Reshaping a nanobody against a RelE/ParE family toxin

The binder covers a helical face of a Hymenobacter type II toxin-antitoxin system toxin of the RelE/ParE family, along with a neighbouring strand. This surface mixes exposed aromatic and aliphatic side chains with polar and charged ones. The structures and binding effects described here are all computed, and none has been measured.

Target sequence: MSDSNGQIRSLKIYGDEFWTFYNKQNQKIQDRILWTFRLIREIPVVPEKYLKHLTGTVGLYEIRISAGSDIFRIFCFFDEGRLVIVLNGFQKKTQKTPPNEIERAERLRKQYYEDKAK

Starting nanobody: QVQLQESGGGLVQAGDSLRLSCAASGRLFKINRMGWFRQAPGKEREFVAASGRKEFAEDSVKGRFTISRNNAKNTVYLQMNSLKPEDTAVYYCVAIQYSPDSSKGLWDINYYWGQGTQVTVSS

Modelled complex:
């Protein structure tokens, strides 16, 4: 039985930027995001189709969501204690990840650690 | 804590209908999604339908199953028509809630599951 007892990671959302993105999406996309978050919390080895290291970064990962031809990415990183911190999300409109979205994720991660240290 | 109570399961014959209900109780602030998953013997739990701003059902049951939600009662319903033996499973209600963490700028996503209700469809 898969249930709340199967969780091996915590997943939390930092700040408001993810919510701004999320609330603009239709319900199908919102539900796929939430389902993918559940998988990341529960399965020991998350397939790369759902979660992959972002090449060229130190410790940023992308959560990968698709619906038909629409492609979405949500940036996150791992903190201590098997904790996934979700930062920002966007719709991917080209093959290349927009550099400004990476910069946003890095800024948010820095802010997260500054807040944590307080 | 949110508690979910499913009801309406049972033993029926192929072609019959059933209506499942799931009522949420406890700390009921901002339940953002309610829905249904099912798990057949020896299979992984699979999504059936969810209700939020709109209703959405998995393709394998679309046209036969209809989800509806009464937000005032925090209750979701699954109307299952034209049942087939393949629909035999334990049906789990799920509620998803976003809440602020006590920590600086963090949000939790909480998943609440019912204990399940058995639906058995005999040929």
């Amino acid at each position: 039985m898969s249930d709340s007892n199967g969780q091996i990671r915590s997943l939390k959302i930092y700040g408001d930027e993810f919510w701004t993105f999320y609330n603009k999406q239709n319900q199908k996309i919102q539900d796929r995001i939430l389902w993918t978050f559940r998988l990341i919390r529960e399965i020991p080895v998350v397939p790369e189709k759902y979660l992959k290291h972002l090449t060229g970064t130190v410790g940023l990962y992308e959560i990968r969501i698709s619906a038909g031809s629409d492609i979405f990415r949500i940036f996150c990183f791992f903190d201590e204690g098997r904790l996934v911190i979700v930062l920002n999300g966007f719709q991917k409109k080209t093959q290349k990840t927009p550099p400004n979205e990476i910069e946003r994720a890095e800024r948010l991660r820095k802010q997260y650690y500054e807040d944590k240290a307080k | 804590q949110v508690q979910l109570q499913e009801s309406g399961g049972g033993l029926v014959q192929a072609g019959d209908s059933l209506r499942l209900s799931c009522a949420a109780s406890g700390r009921l602030f901002k339940i953002n999604r309610m829905g249904w998953f099912r798990q057949a013997p020896g299979k992984e739990r699979e999504f059936v339908a969810a209700s939020g701003r709109k209703e959405f059902a998995e393709d394998s049951v679309k046209g036969r199953f209809t989800i509806s939600r009464n937000n005032a009662k925090n209750t979701v319903y699954l109307q299952m028509n034209s049942l087939k033996p393949e629909d035999t499973a334990v049906y789990y209600c799920v509620a998803i809630q976003y809440s602020p963490d006590s920590s600086k700028g963090l949000w939790d996503i909480n998943y609440y599951w019912g204990q399940g209700t058995q639906v058995t469809v005999s040929s």

Numbering runs sequentially along each chain, without an antibody scheme. Replacements are always in the binder, and each variant is compared with the parent sequence, meaning the best design up to that point.

The first variant combines Arg33 to Leu in CDR1 with Gly52 to Ser in CDR2, and predicted affinity falls. Arg33 had a hydrogen bond to target Gln30 and a salt bridge to Asp31, neither possible for leucine, while Gly52 grazed Gln27. No reliable binding pose emerges, and either replacement could be responsible.

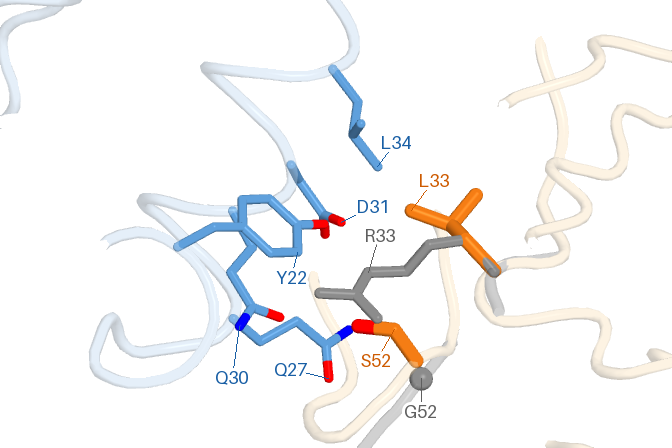
Arg33 to Leu and Gly52 to Ser, overlaid on the parent pose near Gln27, Gln30 and Asp31, with old side chains gray, new ones orange and target residues blue. The close-ups each come from a single predicted structure, whose polar contacts are dashed; a bond that most other predictions lack is treated as absent in the text.

With Phe29 to Asp, Arg33 to Val and Tyr111 to Phe, predicted affinity also falls. Phe29 had no stable contact, but Arg33's polar bonds are forfeited, as is the hydroxyl of CDR3's Tyr111, which bonded to the target's Leu34 backbone and lay against Arg38 and Arg41. The pose is uncertain and the effects cannot be separated.

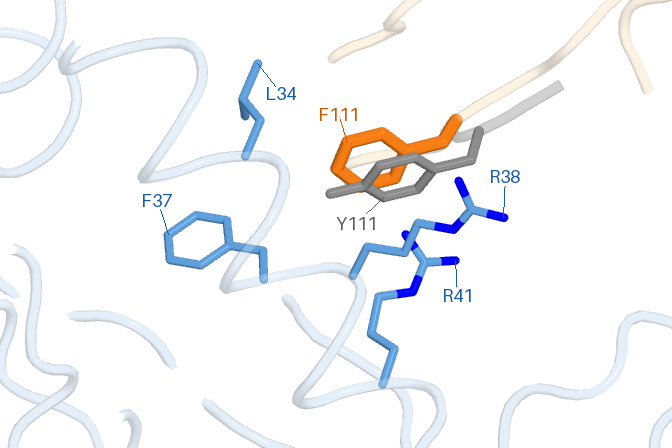
Tyr111 to Phe beside target Leu34, Phe37, Arg38 and Arg41.

Pairing Ser51 to Asp with Lys104 to Val lowers predicted affinity. CDR2's Ser51 hardly reached the target, whereas CDR3's Lys104 bonded to the backbone of target Asp115 and Lys118. Valine cannot make those side-chain bonds, though without a dependable pose that explanation is tentative.

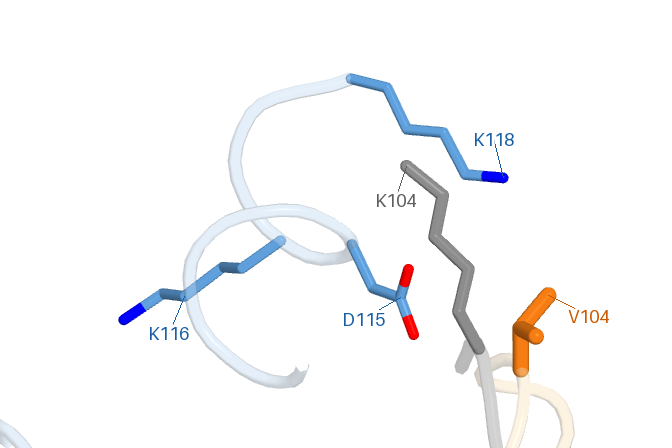
Lys104 to Val near target Asp115, Lys116 and Lys118.

Lys54 to Gly and Glu55 to Thr, both in CDR2, raise predicted affinity. Position 54 keeps its backbone hydrogen bond to target Gln27, position 55 stays marginal, and binder Arg53 loses a bond to the Gln25 backbone. These contacts do not explain the gain, although glycine may ease the loop's turn. Both replacements enter the parent sequence.

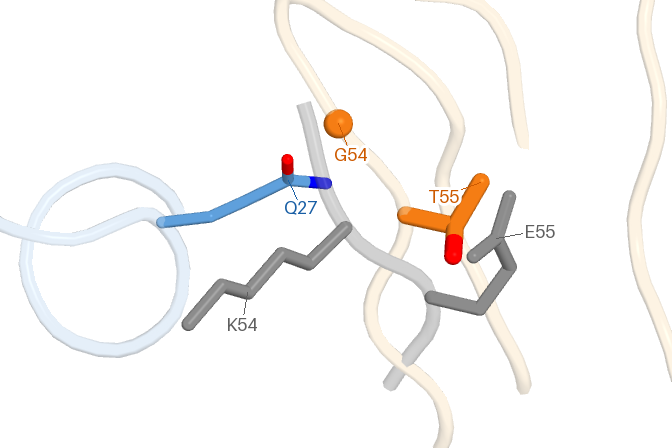
Lys54 to Gly and Glu55 to Thr beside target Gln27.

For Leu106 to Tyr in CDR3, predicted affinity falls. Both side chains rest against target Lys12, Tyr14 and Tyr112, so the larger ring finds no new partner and perhaps fits the space less well.

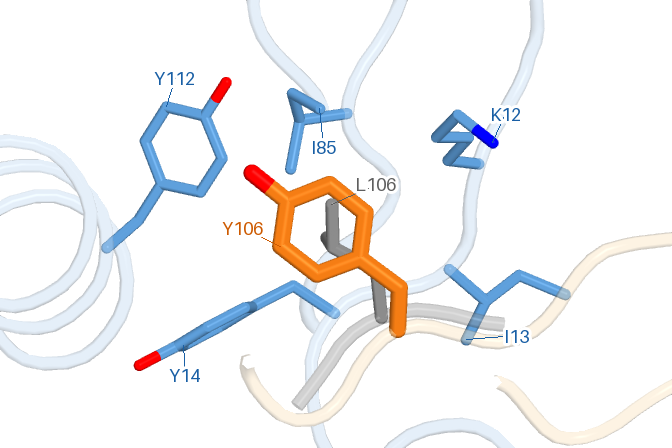
Leu106 to Tyr among target Lys12, Tyr14 and Tyr112.

Combining Arg33 to Gln, Lys104 to Trp and Trp107 to Leu makes predicted affinity fall sharply. The pose becomes unreliable. Lys104 is only peripheral in this parent, but the variant gives up both Arg33's salt bridge and the CDR3 Trp107 ring that lay against target Trp19. Either loss could matter.

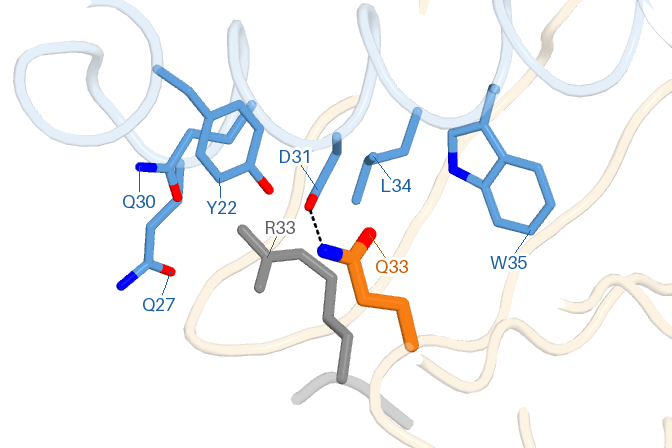
Arg33 to Gln near target Gln30, Asp31 and Leu34.

Predicted affinity rises with Arg53 to Lys in CDR2. The arginine only brushed target Asn23 and Gln27, whereas lysine bonds to the backbone of Asn23 and Gln25 and uses its own backbone to bond to Gln27. Its compact ammonium group probably suits the carbonyls exposed at this helix end. Lys53 is kept.

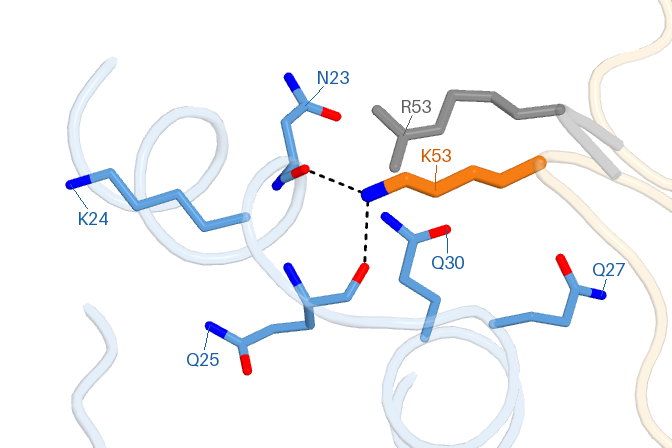
Arg53 to Lys beside target Asn23, Gln25 and Gln27.

When Lys53 to Arg is combined with Glu58 to Asp, predicted affinity falls steeply. Arginine retains the bond to target Asn23 but loses those to Gln25 and Gln27. Position 58 has no lasting contact in either form, so the reversal at 53 is the likelier cause.

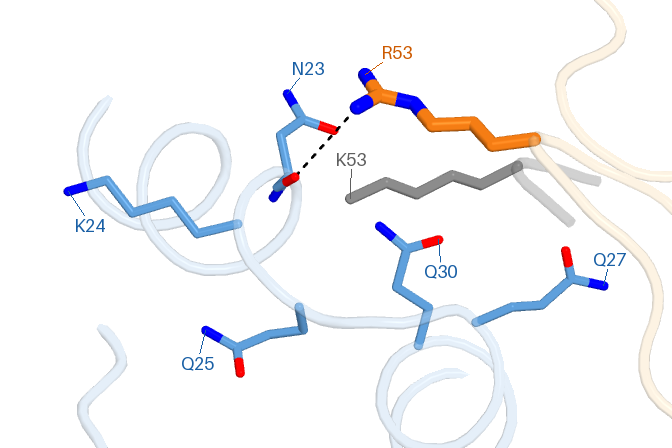
Lys53 to Arg beside target Asn23, Gln25 and Gln27.

Thr55 to Val together with Tyr98 to Gly brings a large fall in predicted affinity. Thr55 was marginal, but CDR3's Tyr98 nestled against target Trp19 and Tyr22 and hydrogen-bonded to the latter. Removing that ring plausibly explains why no convincing pose remains, though the replacements are not separated.

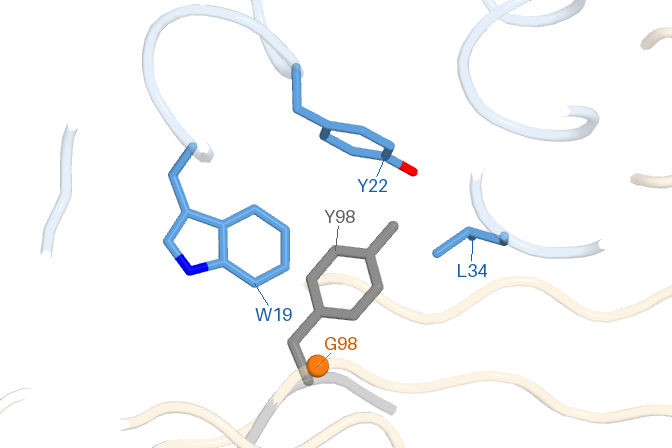
Tyr98 to Gly near target Trp19, Tyr22 and Leu34.

With Tyr111 to Asp alone, predicted affinity falls a long way. Aspartate forms salt bridges with target Arg38 and Arg41, and binder Arg45 gains one with Glu42. However, the ring's packing and its bond to the Leu34 backbone disappear, and binder Ile109 loses contact with Leu34. Charge pairing apparently cannot substitute for aromatic coverage here.

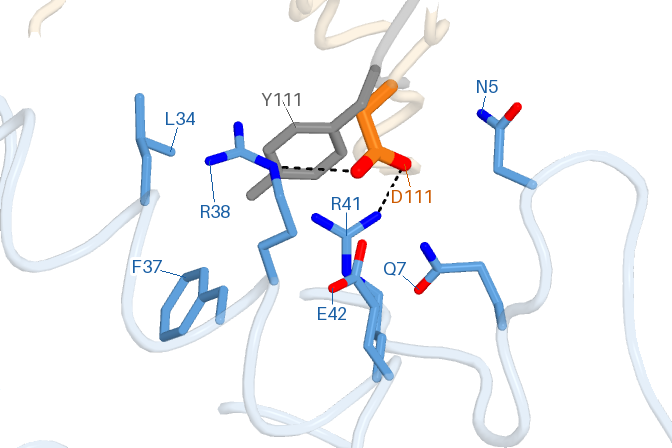
Tyr111 to Asp with target Leu34, Arg38, Arg41 and Glu42.

Phe56 to Asn in CDR2 produces a large rise in predicted affinity. Phenylalanine leaned on target Gln27 and Lys28, while asparagine stays against Gln27 and adds a hydrogen bond to Asp31, a better match for this polar patch. Binder Ile96 and Tyr111 also gain contact with target Trp35, and binder Arg45 is no longer close to the like-charged Arg38. Asn56 is carried forward.

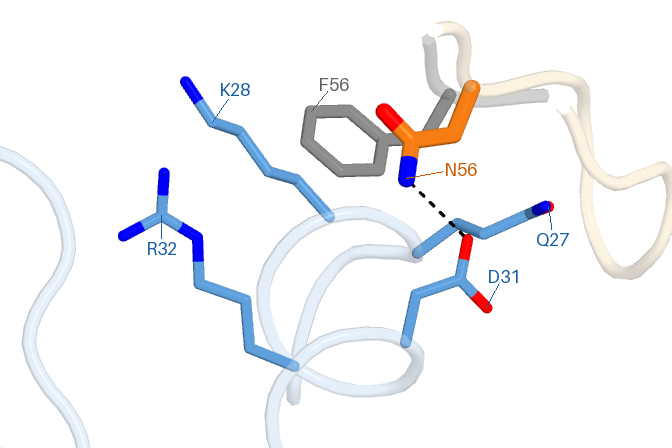
Phe56 to Asn near target Gln27, Lys28 and Asp31.

Arg33 to Val, Ile96 to Val and Asp108 to Thr together raise predicted affinity. Val33 trades bonds to target Gln30 and Asp31 for packing on Leu34, Val96 still covers Leu34 and Trp35, and Thr108 gives up a salt bridge to Lys12. Binder Phe47 now reaches Asp31 and Val94 reaches Trp35, although Ala50 loses a backbone bond to Gln27. Closer packing may outweigh the lost bonds, but no single replacement can take the credit. All three are kept, so Arg33 is dispensable in this setting, perhaps because Asn56 now partners Asp31.

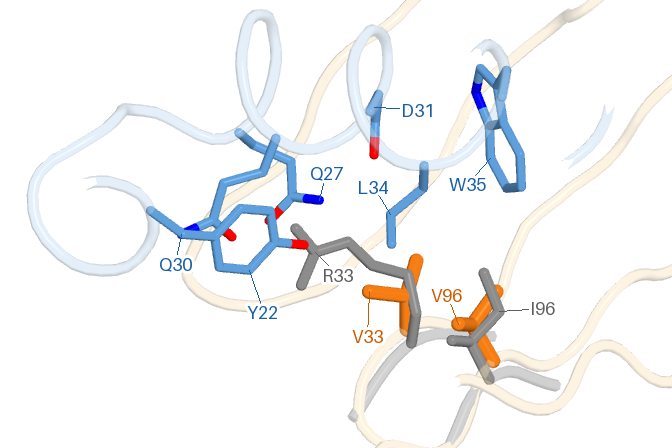
Arg33 to Val and Ile96 to Val near target Asp31, Leu34 and Trp35.

Predicted affinity falls heavily with Gly52 to Ser, Leu106 to Asn and Tyr111 to Glu, and no trustworthy pose is found. Gly52's backbone bonded to target Gln27, Leu106 lay against Tyr14 and its neighbours, and Tyr111 covered Leu34, Trp35, Arg38 and Arg41. Disturbing any of these could hurt, and the acid at 111 echoes the earlier aspartate result.

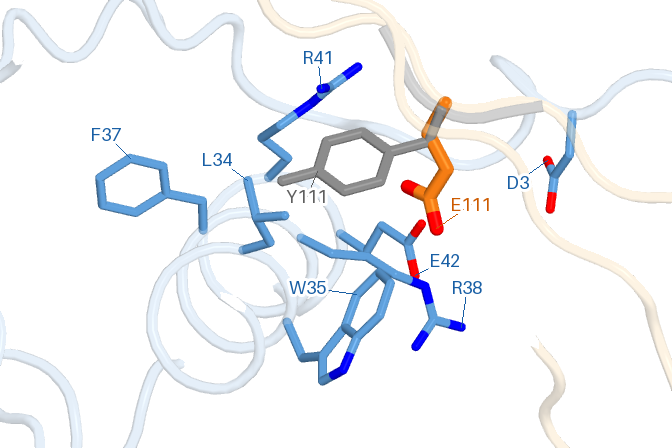
Tyr111 to Glu, overlaid on the parent pose near target Leu34, Trp35, Arg38 and Arg41.

Ala50 to Ser, Asp101 to Ser and Tyr111 to Trp leave predicted affinity about the same. CDR2's Ser50 gains a hydrogen bond to target Asp31, while CDR3's Ser101 loses a salt bridge to Lys12. Trp111 gives up the Leu34 backbone bond and Trp35 contact, but reaches Phe37 and still covers Leu34 and both arginines. Small shifts occur elsewhere too, and gains and losses may cancel. The parent sequence stays.

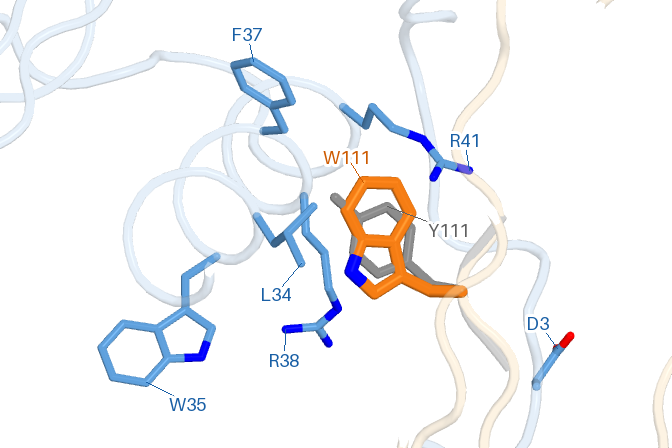
Tyr111 to Trp among target Leu34, Phe37, Arg38 and Arg41.

Ser51 to Val makes no appreciable difference to predicted affinity and is not adopted. Either residue only skims target Gln27, so there is little to gain or lose.

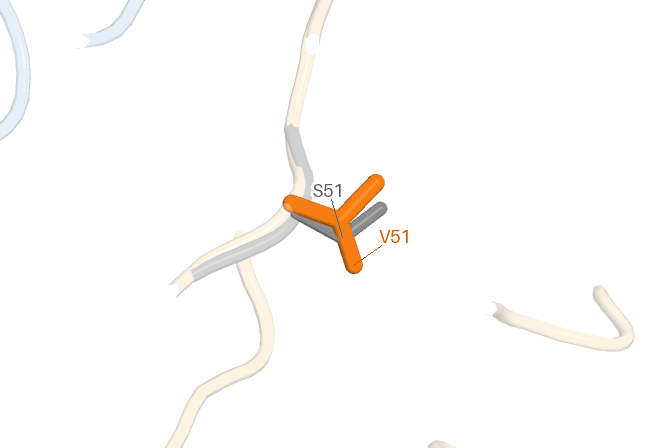
Ser51 to Val, with no target residue close enough to draw.

Next door, Gly52 to Lys makes predicted affinity fall sharply. Lysine only brushes target Tyr22, Gln27 and Gln30, and glycine's backbone bond to Gln27 is lost. Binder Lys53 also loses its bonds to Asn23, Gln25 and Gln27, despite new contacts from Ala50 and Tyr98. A side chain here probably displaces the loop, which would also fit both serine-containing variants.

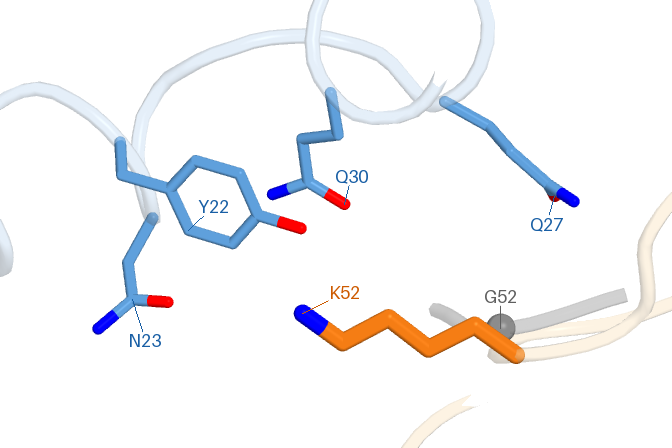
Gly52 to Lys near target Tyr22, Asn23, Gln27 and Gln30.

For Asn56 to Tyr, Leu106 to Ile and Trp107 to Gly, the fall in predicted affinity is large. The variant removes the amide that bonded to target Asp31, reshapes the side chain against Tyr14 and deletes the ring against Trp19. With the pose unresolved, their shares are unknown.

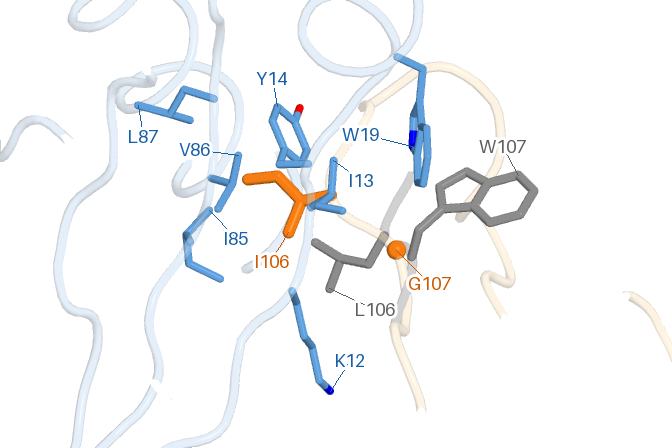
Leu106 to Ile and Trp107 to Gly, overlaid on the parent pose near target Ile13, Tyr14 and Trp19.

Predicted affinity holds steady with Tyr98 to Phe and Asp101 to Leu, which are not retained. Phe98 loses the hydrogen bond to target Tyr22 but keeps the aromatic packing and adds Leu34. Leu101 touches Lys12 without a salt bridge, and binder Leu106 loses contact with that lysine. The ring at 98 seems to matter more than its hydroxyl.

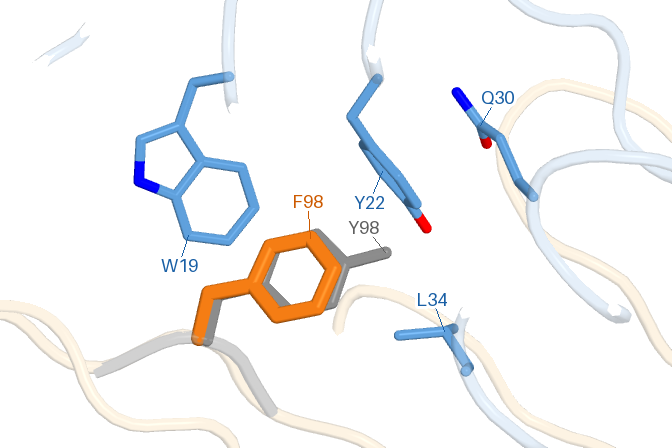
Tyr98 to Phe beside target Trp19, Tyr22 and Leu34.

The best design overall carries Val33, Lys53, Gly54, Thr55, Asn56, Val96 and Thr108. Its predicted affinity is far above that of the start, and its interface is modelled with confidence.

Final nanobody: QVQLQESGGGLVQAGDSLRLSCAASGRLFKINVMGWFRQAPGKEREFVAASGKGTNAEDSVKGRFTISRNNAKNTVYLQMNSLKPEDTAVYYCVAVQYSPDSSKGLWTINYYWGQGTQVTVSS

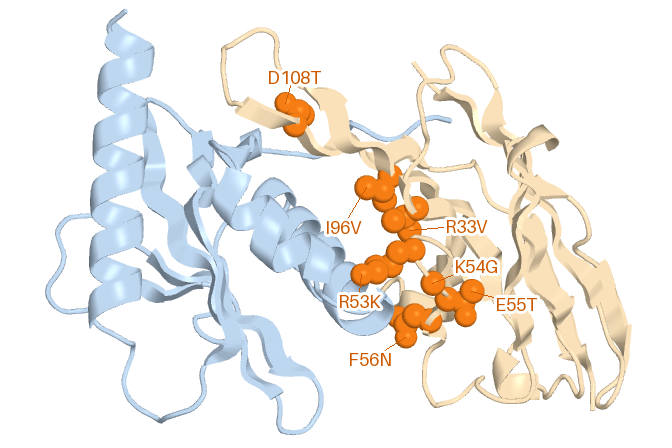
The final complex, with the target pale blue, the binder pale orange and side chains that differ from the start as orange spheres.

The predictions favor a binder that covers the target's Leu34 and Trp35 with nonpolar side chains, here Val33, Phe37, Phe47, Val94 and Val96. They favor aromatic rings at binder positions 98 and 107 against target Trp19, and at 111 across Leu34, Arg38 and Arg41. Leu106 suits the patch around target Tyr14, while the backbones of binder Gly105 and Trp107 pair with Gly15 and Ile13. At the polar end, the preferred arrangement is Gly52 beside target Gln27, Lys53 reaching the Asn23 and Gln25 backbone, and Asn56 bonding to Asp31. Salt bridges to target Lys12 appear optional. The changes to avoid, on these predictions, are a side chain at 52, arginine at 53, a bulky ring at 56 or 106, an acid at 111, and loss of the rings at 98 or 107, though those last losses occur only alongside other replacements.